# Fitting a nanobody to a bacterial YCII-related protein

A binder for this site on a bacterial YCII-related domain-containing protein has to satisfy two kinds of chemistry at once. A helix presents an arginine and a glutamate side by side, followed by a nonpolar run of valines, proline and alanine. Covering nonpolar surface is generally favorable, but a charged group that loses its water needs a polar partner in return.

The target sequence: MSICIDFFYFMKNDPDKIREVVPAHIAYWKNNNFEKYIGGPFADRSGGLISFEAMGLADATAIIEKDPFIVHGLIAEKWIKEWMPEK

The starting nanobody: QVQLVESGGGMVQPGGSLRLSCAASGFTFKDYSLSWVRRAPGKGPEWVSVISRKLSITSYADSVEGRFTISRDNAKNTLYLQMNSLKPEDTALYYCARLHIDGWRAEIDYWGQGTQVTVSS

Co-folded model of the target and the binder:
């Protein structure tokens, strides 16, 4: 059974490296067709929010740890939470 | 005028290799992130691989990771895709694409005409 995950994060202050990694970050999330994916940066570019469905928190964490922002050490703080949205 | 000209496609048997090239002109090549995109018969475009402009940071679609390698030679204004262990499902028209980065969005602003890769026995 899938669960809805929110991945909320803030970036380190490294704008040049962030600009280099952005294409990889976007390609990762767009190419893998994660279920119910929606994501983007905050308006002030301090971080972002990504929501998607996964088979559990361990599955979601494995998916998130492959994010090029994480792989390249660019995230200062993050939260990964199961989210139960109301309709 | 921005131009991207792909070459190196062809017909190969499963398990074979091909190296695609993309000759770029009309812009400062080293200032742009680049991508290979493919369009298989009856399907929409799929981002195969990307490479960043300065650090050559790369990413690959899961379906090609470990088999394909993107690279660039800024002195020759050329983007490459080394394709190994080719499978029939890799059959597609392969495009070289230039990326426009706006904040944390990346969009293709120019495409080449593509080079056909056909993998069949």
């Amino acid at each position: 059974m899938s669960i809805c995950i929110d991945f909320f994060y803030f970036m380190k202050n490294d704008p040049d490296k962030i600009r280099e990694v952005v294409p990889a970050h976007i390609a990762y999330w767009k190419n893998n067709n994660f279920e119910k994916y929606i994501g983007g940066p905050f308006a002030d570019r301090s971080g972002g929010l990504i929501s998607f469905e996964a088979m559990g928190l361990a599955d979601a964490t494995a998916i998130i740890e492959k994010d090029p922002f994480i792989v390249h050490g660019l995230i200062a703080e993050k939260w990964i939470k199961e989210w139960m949205p109301e309709k | 005028q921005v131009q991207l000209v792909e070459s190196g496609g062809g017909m190969v048997q499963p398990g074979g290799s091909l190296r695609l090239s993309c000759a770029a002109s009309g812009f400062t090549f080293k200032d742009y992130s680049l991508s290979w995109v493919r369009r298989a018969p009856g399907k929409g475009p799929e981002w195969v691989s990307v490479i960043s402009r300065k650090l050559s940071i790369t990413s690959y679609a899961d379906s090609v990771e470990g088999r394909f390698t993107i690279s660039r030679d800024n002195a020759k204004n050329t983007l490459y895709l080394q394709m190994n262990s080719l499978k029939p499902e890799d059959t597609a028209l392969y495009y070289c694409a230039r990326l426009h980065i706006d904040g944390w969005r990346a969009e293709i602003d120019y495409w080449g005409q593509g080079t056909q890769v056909t993998v069949s026995s």

All structures and binding effects described here come from computation rather than measurement. Each variant carries one nanobody mutation and is compared with the parent, the best design so far. Residues are numbered sequentially along each chain, not by an antibody scheme.

## What does Ile101 to Val do?

It is predicted to be harmless. In the binding loop CDR3, Ile101 rests against the target's Pro23. Valine keeps that contact and adds the target's Val22, while the binder's Ala106 also meets the proline. The smaller branched side chain seems sufficient but offers no advantage, so the parent stays.

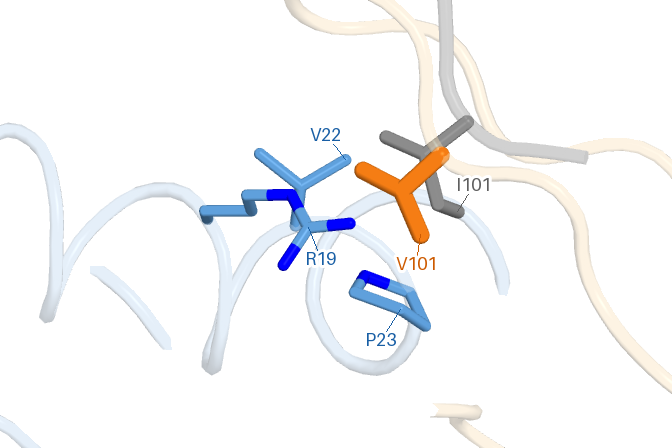
Ile101 to Val, with the old side chain in gray, the new one in orange and the target's Arg19, Val22 and Pro23 in blue. Each close-up shows one of several predicted models, with close polar atoms joined by dashes; the description keeps to bonds found in a majority of the models.

## How does Ser52 to Lys fare?

This variant comes out behind in the prediction. Ser52, in CDR2, sits against the target's Glu20 and hydrogen bonds to it. Lysine might seem a natural partner for glutamate, but the variant cannot be placed reliably on the target. The long side chain may simply not fit.

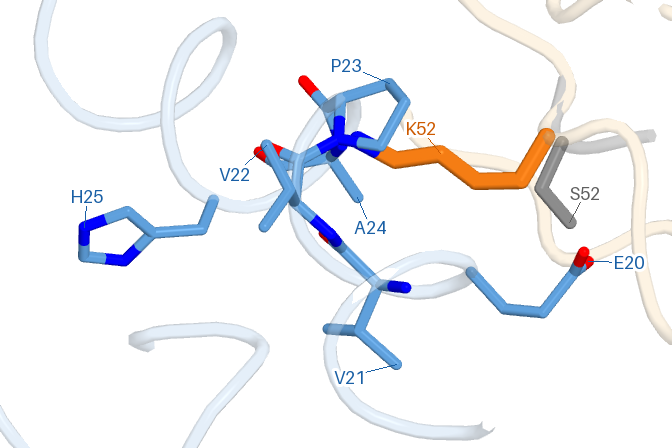
Ser52 to Lys, with the variant laid onto the parent's pose beside target residues Glu20 through His25.

## What about Ser52 to Gly?

The prediction is essentially unchanged, and serine stays. Glycine loses the hydrogen bond and only grazes the target's Glu20, but the backbone of the binder's Ser56 bonds to that glutamate instead. Among other shifts, binder Asp62 gains a salt bridge to target Lys66. These adjustments may compensate for the missing hydroxyl.

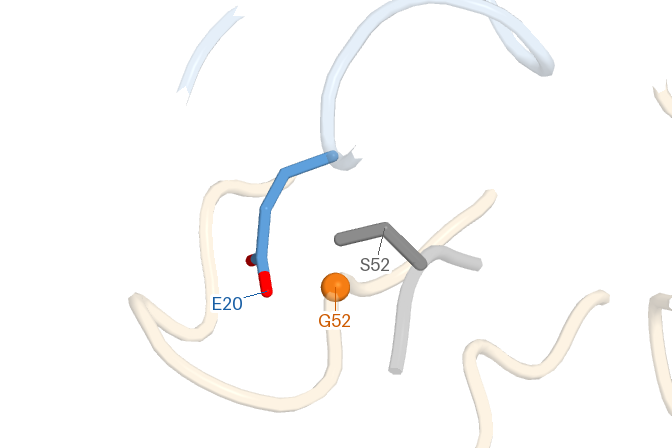
Ser52 to Gly beside the target's Glu20.

## What follows from Ser33 to Met?

A predicted loss follows. Ser33, in CDR1, lies against the target's Pro23, whereas the methionine variant has no dependable pose. A longer side chain could crowd the helix, though there are no reliable contacts to confirm it.

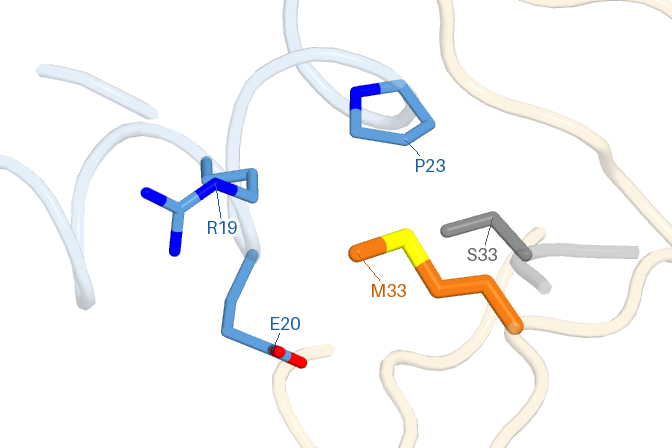
Ser33 to Met near the target's Arg19, Glu20 and Pro23.

## Does Ser59 to Ile matter?

It makes little predicted difference and is not kept. Ser59 in CDR2 touches the target's Ala24, and isoleucine extends that reach to target Tyr28 and Pro68. The binder's Val50, however, loses its own contact with that alanine, so the changes may cancel.

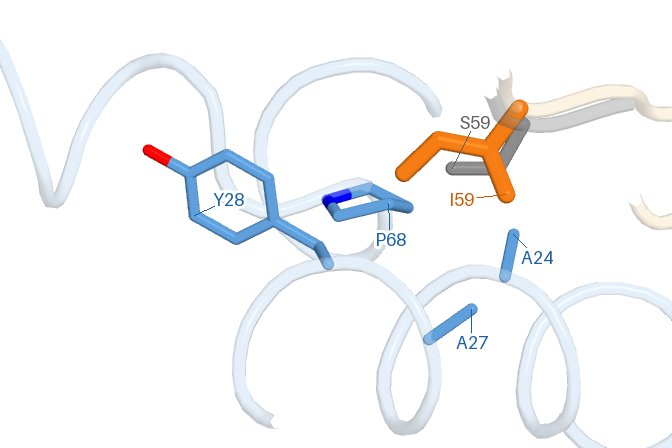
Ser59 to Ile with the target's Ala24, Ala27, Tyr28 and Pro68.

## What happens with Trp104 to Leu?

The result is a large predicted gain, and this variant becomes the parent. Trp104 in CDR3 spreads across the target's Tyr9, Met11, Ile18, Val22, Pro41, Arg45 and Gly47. Of these, leucine retains Met11, Pro41, Arg45 and Gly47.

The rest of the loop now engages more fully. Binder Asp102 forms a salt bridge with target Arg45, while binder Ile101 and Arg105 reach target Arg19 and Pro41, respectively. One reading is that the bulky indole holds its neighbors away, whereas leucine covers the largely nonpolar patch and lets the loop settle.

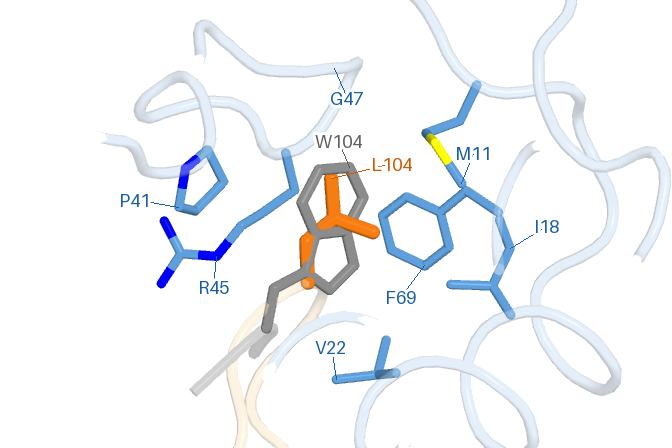
Trp104 to Leu among the target's Met11, Ile18, Val22, Pro41, Arg45, Gly47 and Phe69.

## Where does Ser52 to Asn land?

It lands level with the new parent in the prediction, so serine remains. Asparagine's amide hydrogen bonds to the target's Glu20, as the hydroxyl does, although the binder's Lys54 loses its backbone bond to that residue. Another compact polar group appears to serve equally well.

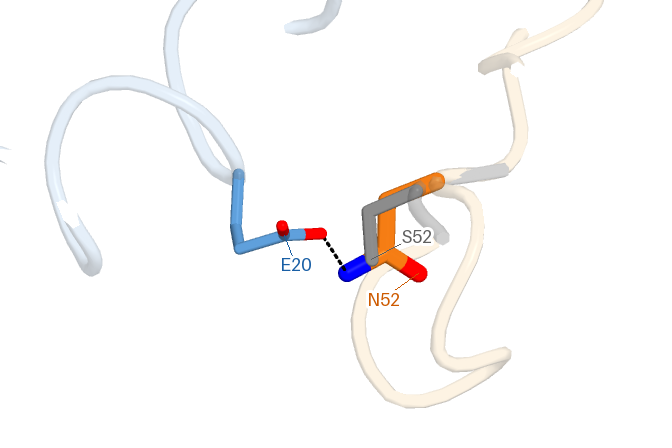
Ser52 to Asn next to the target's Glu20.

## How does Leu104 to Val compare?

Valine is predicted to be harmful. It keeps leucine's contacts with the target's Met11, Pro41 and Arg45, and trades target Gly47 for Phe69. Being shorter and branched nearer the backbone, it probably fills the space less well. Leucine, between valine and tryptophan in size, stays.

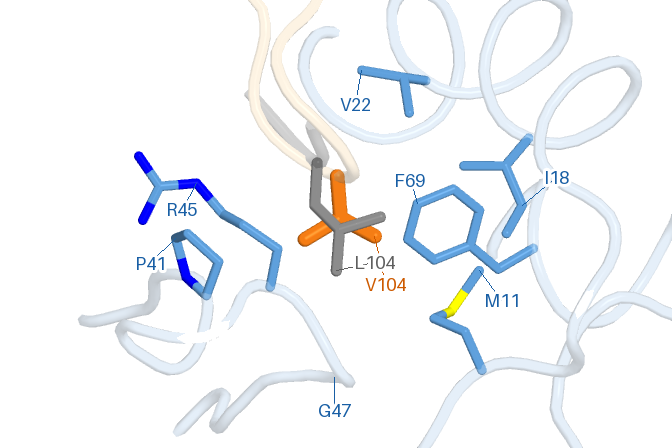
Leu104 to Val with target residues including Met11, Pro41, Arg45, Gly47 and Phe69.

## What does Arg53 to Ser bring?

It brings a predicted gain and is carried forward with Leu104. Arg53 in CDR2 forms a salt bridge with the target's Glu20, but also puts its positive charge near the target's Arg19. Serine hydrogen bonds to the glutamate through both backbone and side chain. The likely benefit is keeping a polar partner for the acid while removing repulsion from its neighbor.

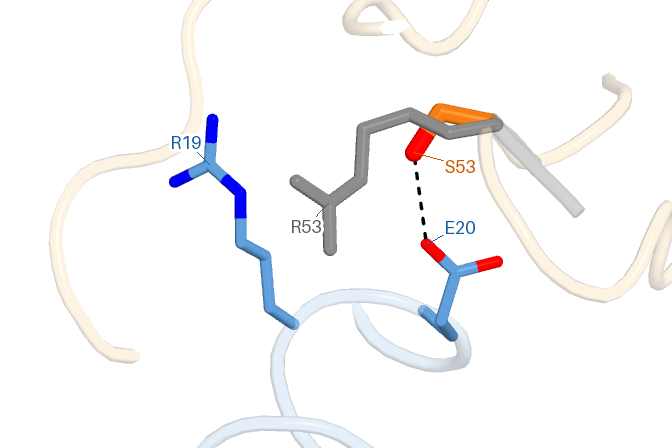
Arg53 to Ser beside the target's Arg19 and Glu20.

## What is the effect of Leu55 to Arg?

The arginine variant falls behind in the prediction. Leu55 in CDR2 lies against the target's Glu20 and gives it a backbone hydrogen bond. Arginine loses that bond and hardly reaches the glutamate. An opposite charge apparently offers little unless the loop holds it in a position to pair.

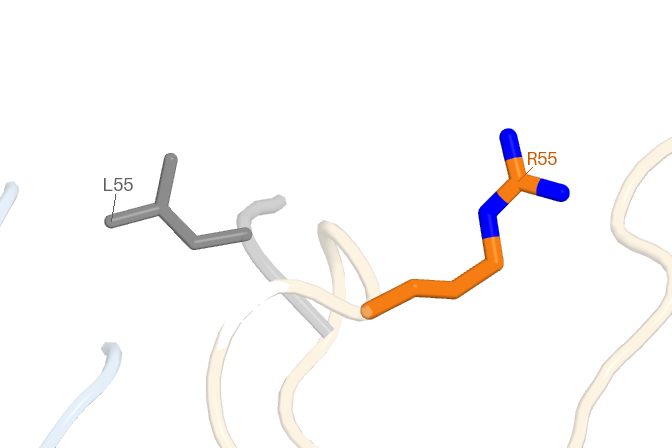
Leu55 to Arg, with the parent laid onto the variant's pose and no target residue close enough to draw.

## What does Ile101 to Val do in this parent?

The predicted effect is again neutral. Ile101 now touches the target's Arg19, Val22 and Pro23. Valine preserves those contacts and adds a backbone hydrogen bond to the arginine, but that is not enough to displace the parent.

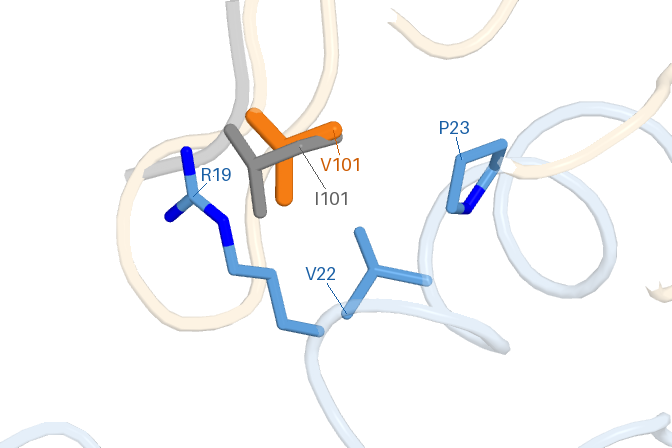
Ile101 to Val against the target's Arg19, Val22 and Pro23.

## How does Lys54 to Tyr turn out?

Tyrosine is predicted to be harmless, though it is not adopted. Both residues rest against the target's Glu20 and hydrogen bond to it through the backbone. This CDR2 position seems to work mainly through its main chain, which would explain why an aromatic ring can replace a positive charge.

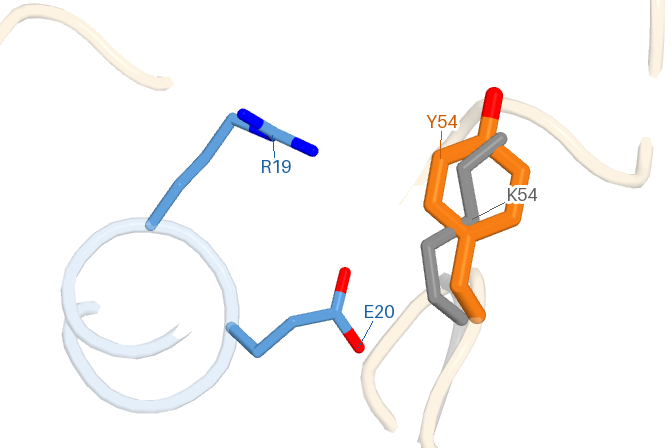
Lys54 to Tyr near the target's Arg19 and Glu20.

## Does His100 to Arg change anything?

The prediction barely moves, and histidine stays. Although position 100 belongs to CDR3, neither side chain makes a lasting contact with the target, so the added charge presumably has nothing to act on.

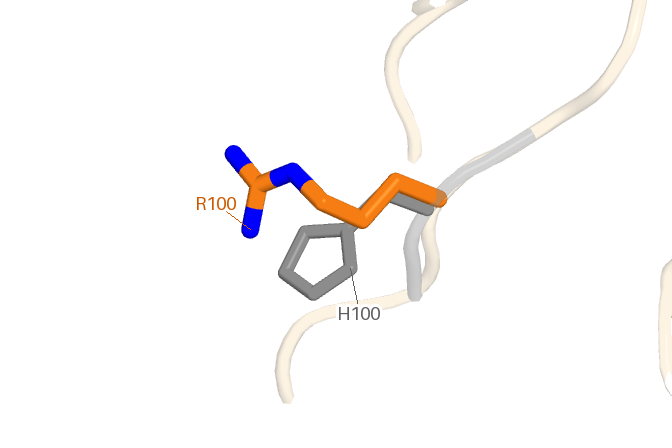
His100 to Arg, with no target residue near enough to be shown.

## What comes of Ser33 to Phe?

This mutation causes a large predicted loss. In this parent, Ser33 only brushes the target's Pro23, while phenylalanine presses on target Arg19, Glu20 and Pro23. The ring may crowd the helix or shield charged groups from water without offering them a partner. Together with the methionine result, this suggests that position 33 needs to stay small.

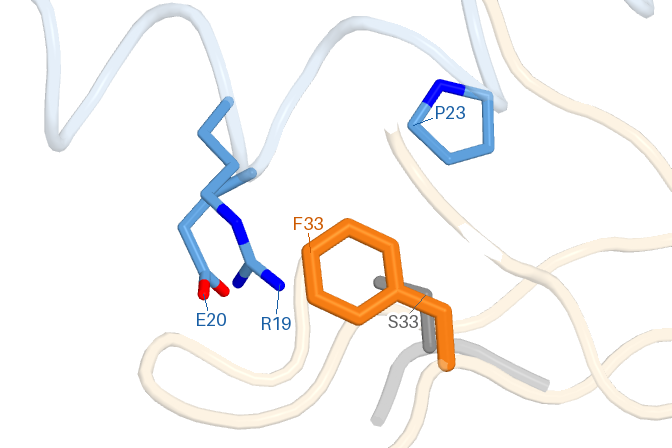
Ser33 to Phe with the target's Arg19, Glu20 and Pro23.

## How does Ser59 to Ile fare in this parent?

This time it is predicted to be harmful. Isoleucine keeps serine's contact with target Ala24 and adds target Tyr28, and binder Val50 again loses the alanine. The binder's Trp47 also shifts its packing from target Ile26 to Asn31. These contacts do not clearly explain the different outcome, but a mutation tolerated in one parent evidently need not be tolerated in another.

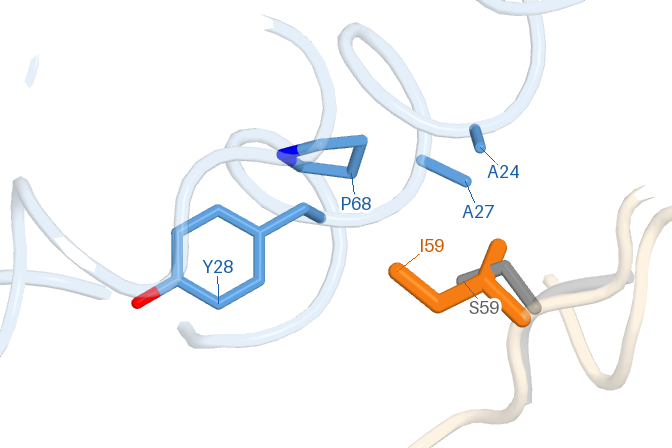
Ser59 to Ile beside the target's Ala24, Ala27, Tyr28 and Pro68.

## What happens with Ile57 to Ser?

The variant comes out far behind in the prediction. Ile57 in CDR2 spans the target's Glu20 and His72. Serine gains a hydrogen bond to the glutamate but no longer reaches the histidine. The glutamate also loses its backbone bond from binder Ser53 and its packing against binder Leu55. Isoleucine's nonpolar bulk probably both covers the target and braces the loop.

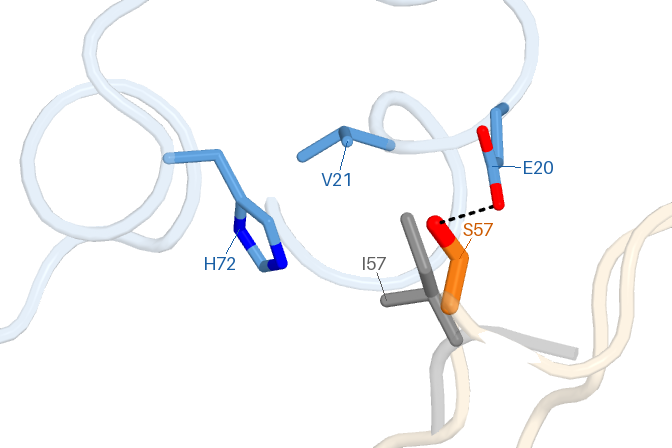
Ile57 to Ser near the target's Glu20, Val21 and His72.

## What about Ile101 to Asn?

There is no clear predicted change, and the parent stands. Asparagine keeps the contact with target Val22, gives up target Pro23, and replaces packing on target Arg19 with hydrogen bonds. Those bonds may offset losses elsewhere, including binder Leu104's contacts with target Met11 and Gly47.

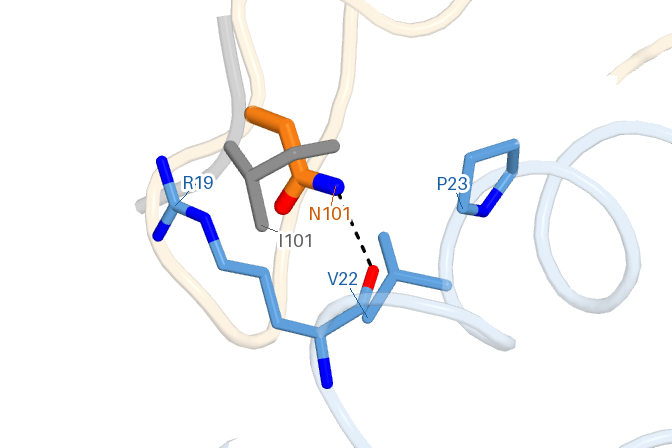
Ile101 to Asn alongside the target's Arg19, Val22 and Pro23.

## Where does Ile101 to Trp rank?

It roughly ties with the parent in the prediction and is not kept. Like isoleucine, tryptophan touches the target's Arg19 and Val22, but it reaches target Ile18 in place of Pro23. Tolerance of valine, asparagine and tryptophan suggests a position with room to spare.

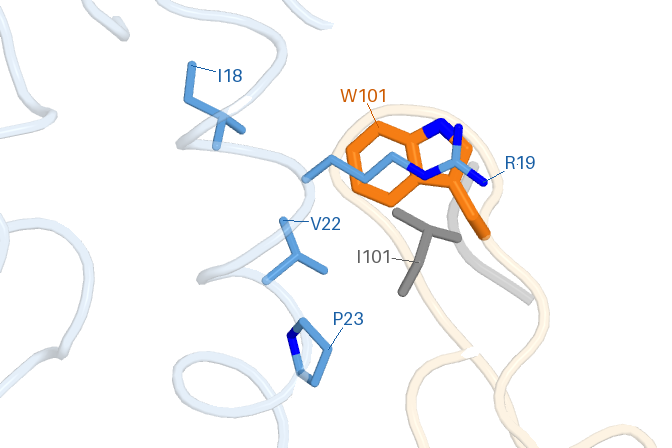
Ile101 to Trp with the target's Ile18, Arg19, Val22 and Pro23.

## What does Val50 to Ile do?

It produces a predicted loss. Val50 in CDR2 sits against the target's Pro23 and Ala24, while isoleucine touches only the proline. The fit here seems close enough that one extra carbon disturbs it.

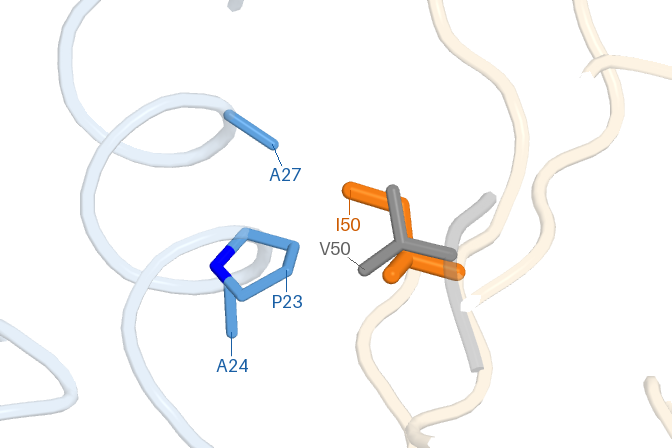
Val50 to Ile facing the target's Pro23, Ala24 and Ala27.

## The resulting design

The best design of the series combines Trp104 to Leu with Arg53 to Ser. It comes out far ahead of the start in the prediction, and its modelled interface is moderately confident.

Its sequence: QVQLVESGGGMVQPGGSLRLSCAASGFTFKDYSLSWVRRAPGKGPEWVSVISSKLSITSYADSVEGRFTISRDNAKNTLYLQMNSLKPEDTALYYCARLHIDGLRAEIDYWGQGTQVTVSS

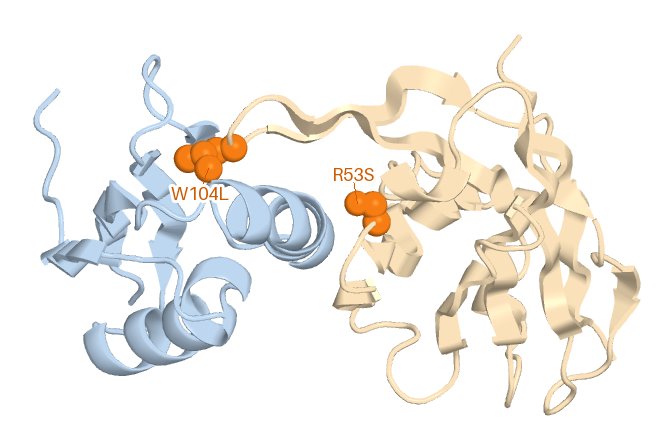
The whole final complex, with the target in pale blue, the binder in pale orange and the mutated Ser53 and Leu104 side chains as orange spheres.

## What this target wants from a binder

The predictions favor a CDR2 that surrounds the target's Glu20 with hydrogen bonds, from the side chains of Ser52 and Ser53 and the backbone of positions 53 to 55. Compact, neutral residues suit positions 52 and 53, with nonpolar Leu55 and especially Ile57 alongside. Positive side chains at 52, 53 or 55 all fare worse, despite the nearby acid.

In CDR3, they favor a medium-sized aliphatic residue at 104, with leucine covering the target's Met11 and Pro41 while binder Asp102 pairs with target Arg45. Binder positions 54, 100 and 101 accept every replacement tried.

Along the target's helix, where the binder's framework Trp47 also rests, the predictions favor keeping Ser33, Val50 and Ser59 against target Pro23 and Ala24. Extra bulk at these binder positions is best avoided, even when it adds contacts.